# Interface mutations in an antibody Fv against acylphosphatase

Target, acylphosphatase: MTTNNNGQAEERRAKTVRVLIKGRIQGVFYRNWTVENARELGMNGWVRNRRDGSVEALFSGDTQLVDRMVEKCRCGPNGASVTGVQVHPSSETAGDGFQKKPTL

Starting Fv, numbered sequentially along its heavy (HC) and light (LC) chains: VH: QVQLVQSGAEVKKPGASVKVSCKASGYTRTSQRINWVRQAPGQGLEWMGWITFFNGTTDYAQKVQGRVTMTADTSTSTAYMDLRSLRSDDTAVYYCARIFYNDGGQLKSVWGQGTTVTVSS VL: DIVMTQTPLSLSVTPGQPASISCKSSQSLDDEDGEVSLYWYLQKPGQPPQLLIYEVSNRASGVPDRFSGSGSGTDFTLKISRVEAEDVGIYYCMQKDDTTWTFGQGTKVEIK

Modelled complex:
Amino acid sequence: MTTNNNGQAEERRAKTVRVLIKGRIQGVFYRNWTVENARELGMNGWVRNRRDGSVEALFSGDTQLVDRMVEKCRCGPNGASVTGVQVHPSSETAGDGFQKKPTL
Amino acid sequence: QVQLVQSGAEVKKPGASVKVSCKASGYTRTSQRINWVRQAPGQGLEWMGWITFFNGTTDYAQKVQGRVTMTADTSTSTAYMDLRSLRSDDTAVYYCARIFYNDGGQLKSVWGQGTTVTVSS
Amino acid sequence: DIVMTQTPLSLSVTPGQPASISCKSSQSLDDEDGEVSLYWYLQKPGQPPQLLIYEVSNRASGVPDRFSGSGSGTDFTLKISRVEAEDVGIYYCMQKDDTTWTFGQGTKVEIK
């Protein structure tokens, strides 16, 4: 925690979101792309394929960087065609780091 | 535009240490991994480990575990690889390298120019 | 520990002729969806390695279409449809998991 010029602890501007991504996004290395980008933005969490064809991710970190990661998900890697990104607040505890999880 | 620029060649005696630097330019992100790879004369590429600028997290190849320390300075965007207790078979070109996706979602691989380390009596 | 084995270790090719390099892993590299983080690099004389192919079959930016990659499981192939003088060097396959990079031992390609 850091203090601001009023002597108060600076509020941590962290959030955690669960994101559901839809489109032609499996089989195009979307999870690999997600892992690398999330790590570059300092995200903790995970990404996985779902059997219904969607990709699900948990992003936890600085609020502005989480928002940026979500915006990046709307494009994805070369070859992806994203048709929707649904974002839901989450209280799930993210571990340290960002990795793939098994398909659910 | 993204470049990795390494420190110059080193000549060392067995038992000494060497510290190779790798300065990243053309971006300001602090979360990337910098990988270190070496290549002995006439030999193939050998991965040594990586460091993450974000928190200094590292992972080292088993062959060099215990003799290597990788560090990073986020203020100068410079990664360092320190190899101790040098032996003649540590003679190699040492590279830093990274993999990332560009804005178009294409994967890129960037390598430093290499740093020759010669260990001889 | 994954071992990557390349064959052949050396090729001597007449200009304009095709070349093919095999890379075999000691265990399947497929993830549960059949995706593989398998890469091909070319190291030209006196230069650091440069990426040719990523994720089995995707050409890196600026790589000519005479280079192609294929494979799955344990067996991967790099093909050069017509070898040119600038293709001389050592070719490496590499697998990347979440933590480590593992290179094949390299294939030297020369013009005869």

All structures and changes in binding described here were predicted, not measured.

## The light-chain loops at target Arg39 and Arg31

The first variant carried aspartate in place of LC Thr99, a CDR-L3 residue with no stable target contact. Predicted binding was far better, and the variant became the working design. The aspartate formed a salt bridge with target Arg39, which probably outweighed repulsion from nearby target Glu36. LC Glu55 also gained a hydrogen bond to target Asn32.

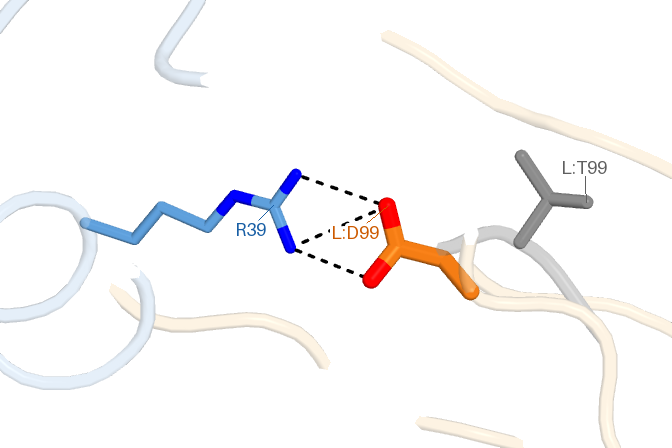
LC Thr99 (old side chain, gray) and aspartate (new, orange) beside Arg39 (target, blue). Here and below, any dashes link polar atoms that lie close in one sampled model; the discussion ignores those that don't recur across predictions.

Lysine was put in place of LC Glu35 in CDR-L1. The glutamate had hydrogen-bonded to the backbone of target Gly27, Val28 and Phe29 and paired with target Arg31. Modelled binding fell sharply, and the glutamate was kept. The variant could not be placed reliably, but lysine presumably suited neither the backbone NH groups nor the arginine.

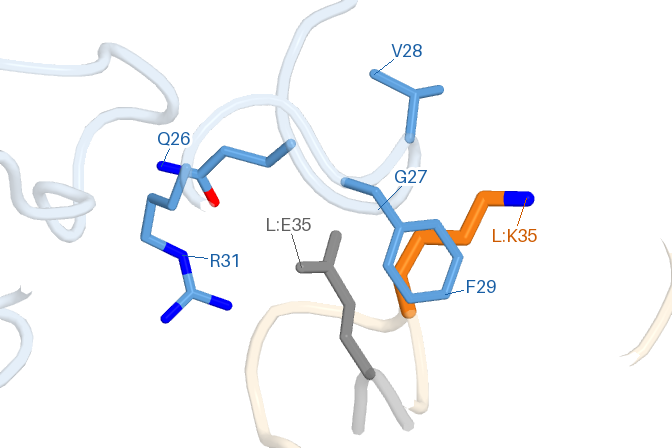
Lysine in place of LC Glu35, overlaid on the earlier pose, with target Gln26 to Phe29 and Arg31.

## Around target Asn32, Glu36 and Asn78

One variant combined leucine in place of HC Gly105 (CDR-H3) with glutamate in place of LC Lys96 (CDR-L3). The glycine had bonded backbone to backbone with target Asn78, and the lysine had formed a salt bridge with target Glu36. Against the working design, computed binding was judged far worse. HC Leu105 still bonded to Asn78 through its backbone, but LC Glu96 faced a like charge, and contacts with target Asn32 and Thr103 were lost elsewhere. Repulsion plausibly contributed, although the two mutations were not separated.

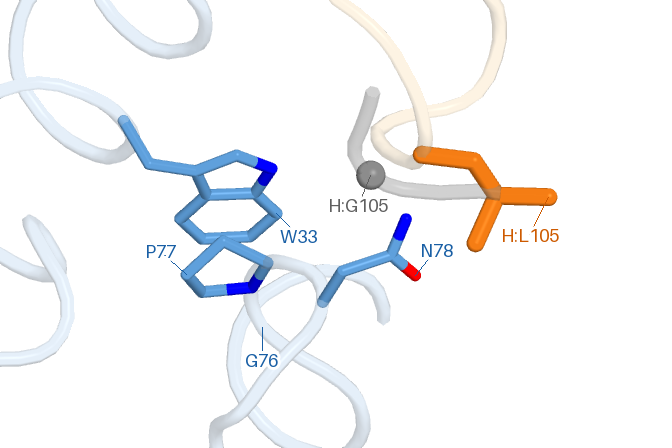
Leucine in place of HC Gly105, with target Trp33 and Gly76 to Asn78.

Aspartate was introduced in place of LC Ser37, a CDR-L1 residue hydrogen-bonded to target Asn32. Binding was expected to strengthen, and the mutation joined the working design. The aspartate kept that bond, while LC Glu55 lost its own to Asn32. A charged acceptor may have made a better partner for the asparagine amide.

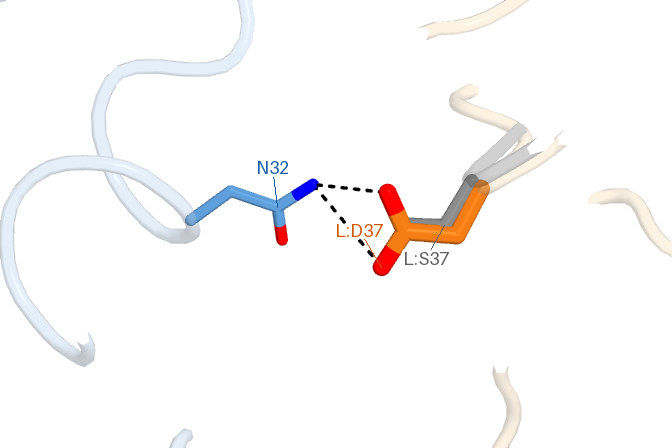
Aspartate in place of LC Ser37, with target Asn32.

Lysine in place of HC Gly105 changed only the backbone partner of target Asn78. Predicted binding was far worse than that of the working design. The Asn78 bond gave way to one with the backbone of target Gly76, and the HC Gly104 backbone bonded to target Trp33. The loop apparently had to rearrange to accommodate the side chain.

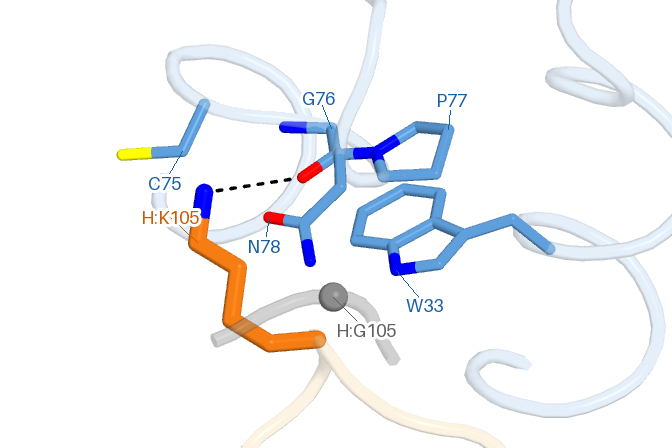
Lysine in place of HC Gly105, with target Trp33 and Cys75 to Asn78.

Isoleucine in place of the same HC Gly105 was paired with glutamine in place of HC Arg33, a CDR-H1 residue near the similarly charged target Arg39. The prediction was a much poorer binder. The glutamine only grazed Arg39, and the isoleucine brushed target Trp33 and Asn78 without the backbone bond. HC Gly104 again bonded to Trp33. Every variant replacing HC Gly105 thus fared badly, suggesting a need for glycine's small size or flexibility, though only lysine was tested alone.

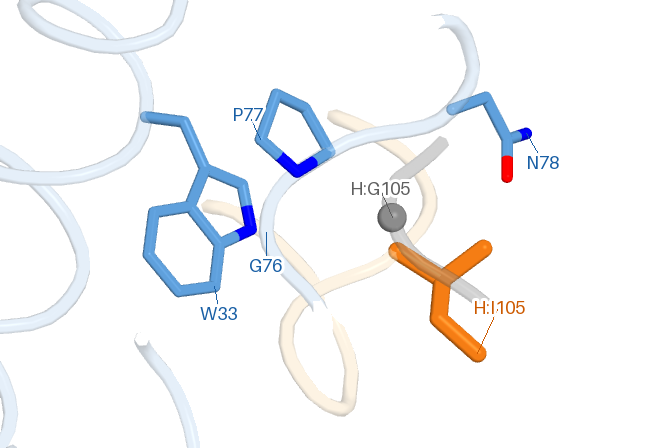
Isoleucine in place of HC Gly105, with target Trp33 and Gly76 to Asn78.

## CDR-H1 and the acidic light-chain surface

Tyrosine was tried in place of HC Arg29, which lay in CDR-H1 near the positive charge of target Arg68. Binding was predicted to be comparable, and the working design stayed unchanged. The ring rested against target Leu41 and Leu65. Why this packing and the relief of repulsion brought no gain was unclear from the contacts.

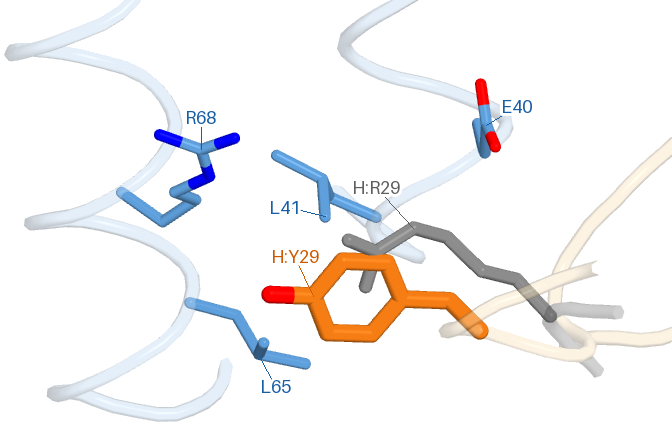
Tyrosine in place of HC Arg29, with target Glu40, Leu41, Leu65 and Arg68.

Leucine went in place of LC Asp33 in CDR-L1, which had a salt bridge with target Arg31 and hydrogen bonds to target Asn49 and Thr103. In the model, binding declined. Leucine lay against target Gln26 instead, and LC Glu32 lost its bond to the Thr103 backbone, although LC Glu55 regained target Asn32. Nonpolar contact seemed a poor substitute for the carboxylate's polar network.

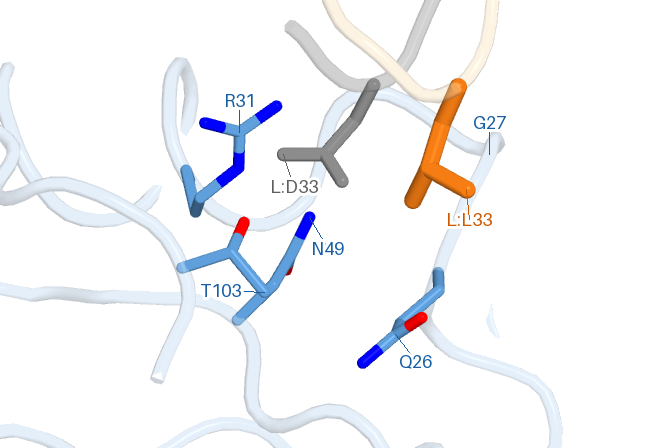
Leucine in place of LC Asp33, with target Gln26, Arg31, Asn49 and Thr103.

Histidine in place of HC Ser31 (CDR-H1) accompanied phenylalanine in place of LC Glu55 (CDR-L2). The serine had bonded to the backbone of target Arg39 and touched target Glu40, while the glutamate had contacted target Phe29. Compared with the working design, the variant was predicted to bind less well. Histidine met target Glu40 and Gly42, and phenylalanine met target Phe29 and Asn32. However, the bonds from LC Asp37 to Asn32 and from LC Glu35 to target Val28 disappeared, possibly because the phenyl ring crowded CDR-L1.

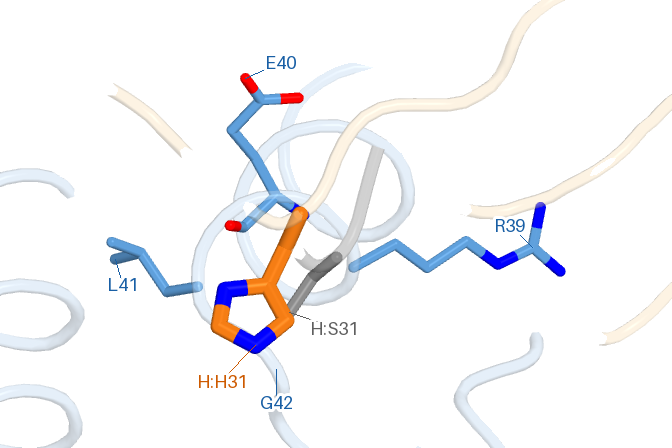
Histidine in place of HC Ser31, with target Arg39 to Gly42.

Tryptophan was substituted in place of LC Asp99, the salt-bridge partner of target Arg39. Binding was expected to weaken greatly. The tryptophan found no lasting contact, and LC Asp37 lost its bond to target Asn32. LC Asp98 took over the pairing with Arg39 but apparently could not compensate, suggesting that the acid's exact position mattered.

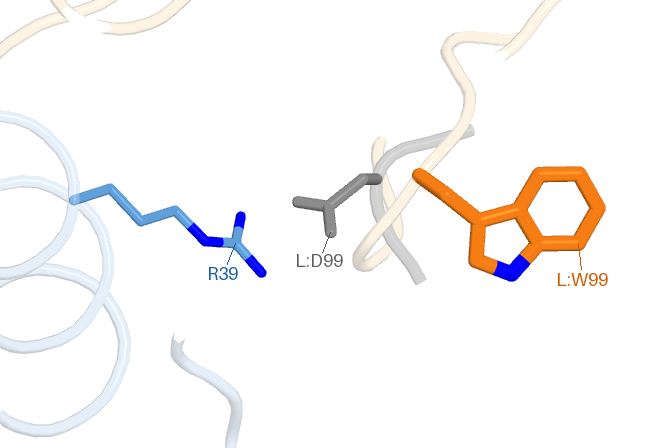
Tryptophan in place of LC Asp99, with target Arg39.

Tryptophan in place of LC Asp33 and tyrosine in place of LC Glu35 altered two salt-bridge partners of target Arg31 together. Computed binding was far below that of the working design. No dependable pose emerged, so new contacts could not be assigned. The outcome agreed with the single mutations at these positions, which had pointed to a need for carboxylates.

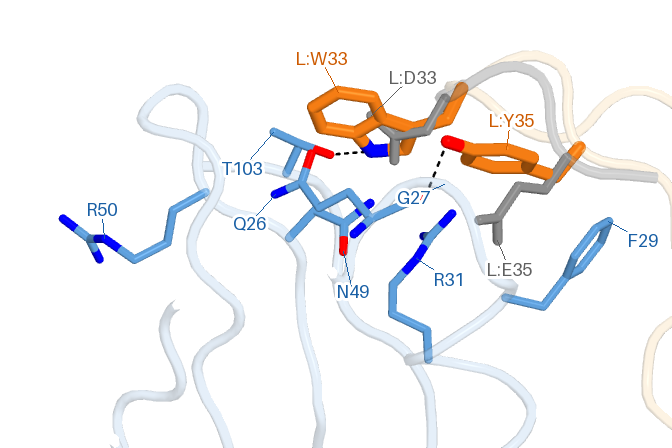
Tryptophan in place of LC Asp33 and tyrosine in place of LC Glu35, with target residues including Phe29, Arg31 and Asn49.

## The heavy-chain loops along target Asn32 to Glu40

Serine in place of HC Arg29, near target Arg68, was combined with phenylalanine in place of HC Tyr101, a CDR-H3 residue lying against target Asn32, Trp33 and Glu36. The model indicated a far weaker binder. Serine scarcely reached target Glu40, and phenylalanine retained Trp33 and Glu36 but not Asn32. LC Asp37 also lost its Asn32 bond, although LC Asp31 gained a salt bridge with target Lys100. Since HC position 29 had tolerated tyrosine, the missing hydroxyl of HC Tyr101 was a plausible cause, but neither mutation was tested alone.

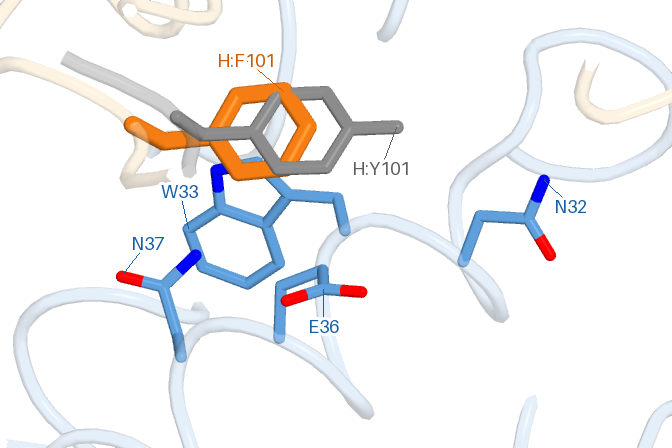
Phenylalanine in place of HC Tyr101, with target Asn32, Trp33, Glu36 and Asn37.

Glutamine in place of HC Ser31, which contacted target Arg39 and Glu40, was tried with phenylalanine in place of LC Glu55, beside target Phe29. Binding was predicted to be poorer. Glutamine made only marginal contact with Glu40, while phenylalanine again met Phe29 and target Asn32. The same CDR-L1 bonds vanished as in the histidine variant, which cast suspicion on the shared phenylalanine without excluding a cost of bulk at HC position 31.

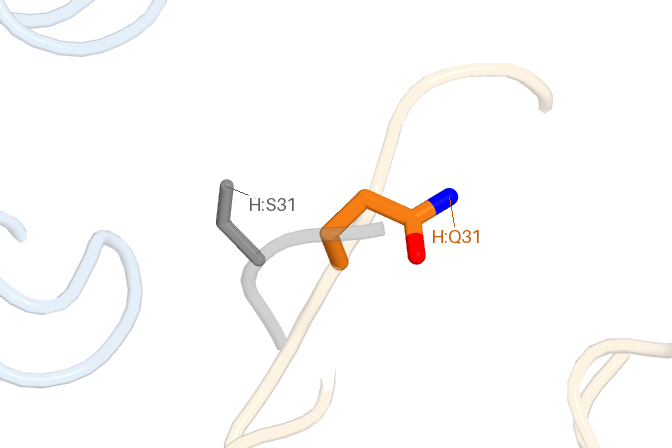
Glutamine in place of HC Ser31, with the earlier binder overlaid on the new pose and no target residue near enough to draw.

Glycine in place of HC Ser31, beside target Arg39 and Glu40, came with leucine in place of HC Phe53, a CDR-H2 residue lacking persistent target contact. Modelled binding rose, and both mutations entered the working design. Glycine bonded backbone to backbone with Glu40, and HC Arg29 gained a salt bridge to that residue while approaching the like charge of target Lys72. Leucine made no stable contact. Glycine may have let CDR-H1 settle against the helix end, though an indirect effect of leucine remained possible.

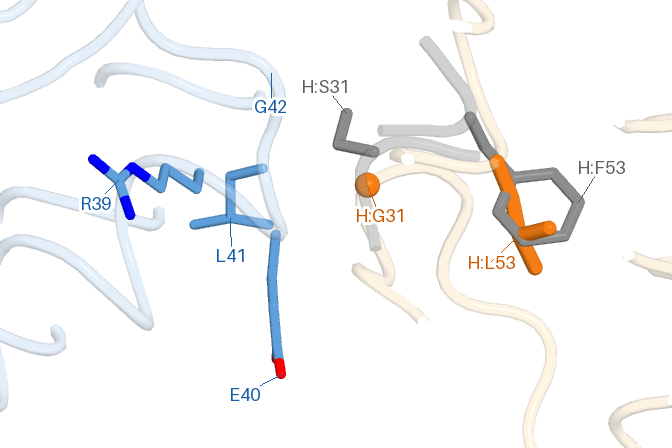
Glycine in place of HC Ser31 and leucine in place of HC Phe53, with target Arg39 to Gly42.

Leucine was tested in place of HC Ile99, a CDR-H3 residue in faint contact with target Glu36. Predicted binding was judged about equal to that of the working design, and isoleucine was retained. Leucine was similarly peripheral, which probably explained the tolerance. HC Arg29 lost both its salt bridge with target Glu40 and its proximity to target Lys72, changes that may have offset each other.

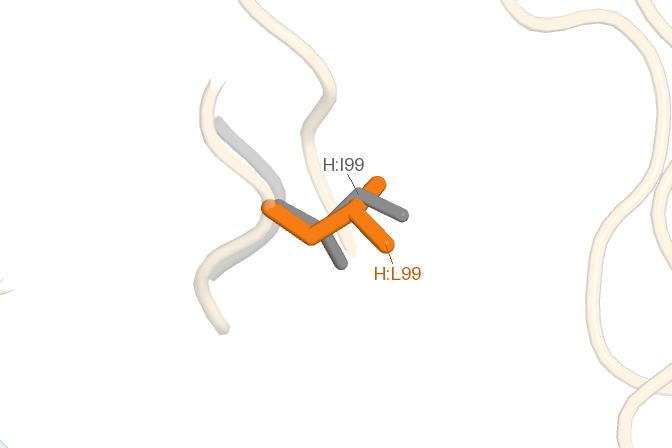
Leucine in place of HC Ile99, with no target residue near enough to draw.

## The whole interface

The best design carried LC Asp37, LC Asp99, HC Gly31 and HC Leu53. Its interface was modelled with confidence, and its predicted binding was far better than that of the starting Fv.

Its sequence: VH: QVQLVQSGAEVKKPGASVKVSCKASGYTRTGQRINWVRQAPGQGLEWMGWITLFNGTTDYAQKVQGRVTMTADTSTSTAYMDLRSLRSDDTAVYYCARIFYNDGGQLKSVWGQGTTVTVSS VL: DIVMTQTPLSLSVTPGQPASISCKSSQSLDDEDGEVDLYWYLQKPGQPPQLLIYEVSNRASGVPDRFSGSGSGTDFTLKISRVEAEDVGIYYCMQKDDDTWTFGQGTKVEIK

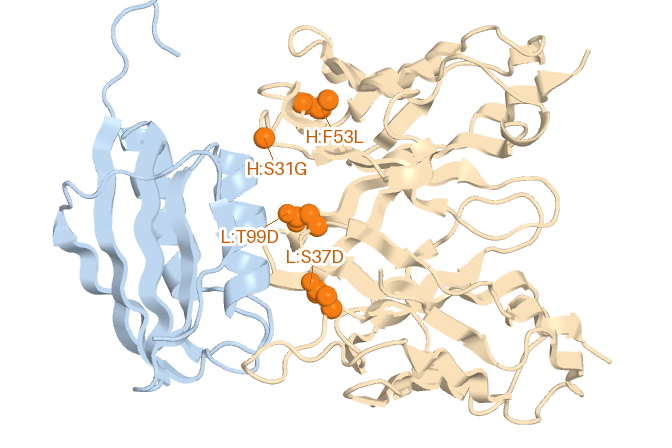
The final complex, with the target pale blue, the binder pale orange and side chains differing from the start as orange spheres.

The predictions favored an acidic light chain: LC Asp31, Asp33 and Glu35 around target Arg31, LC Asp37 at target Asn32, and LC Asp99 at target Arg39. Basic residues met the target's acids, with LC Lys96 at Glu36 and HC Arg98 at Glu40. The preferred heavy chain laid HC Tyr101 against the target helix and used glycines at HC positions 31 and 105 for backbone hydrogen bonds, while HC positions 29 and 99 tolerated some change.

The predictions disfavored basic or bulky nonpolar replacements for the acids at LC positions 33, 35 and 99, and large side chains at HC position 105. On the weaker evidence of paired mutations, they also argued against an acid at LC position 96, larger residues at HC position 31, and phenylalanine at LC position 55 or HC position 101.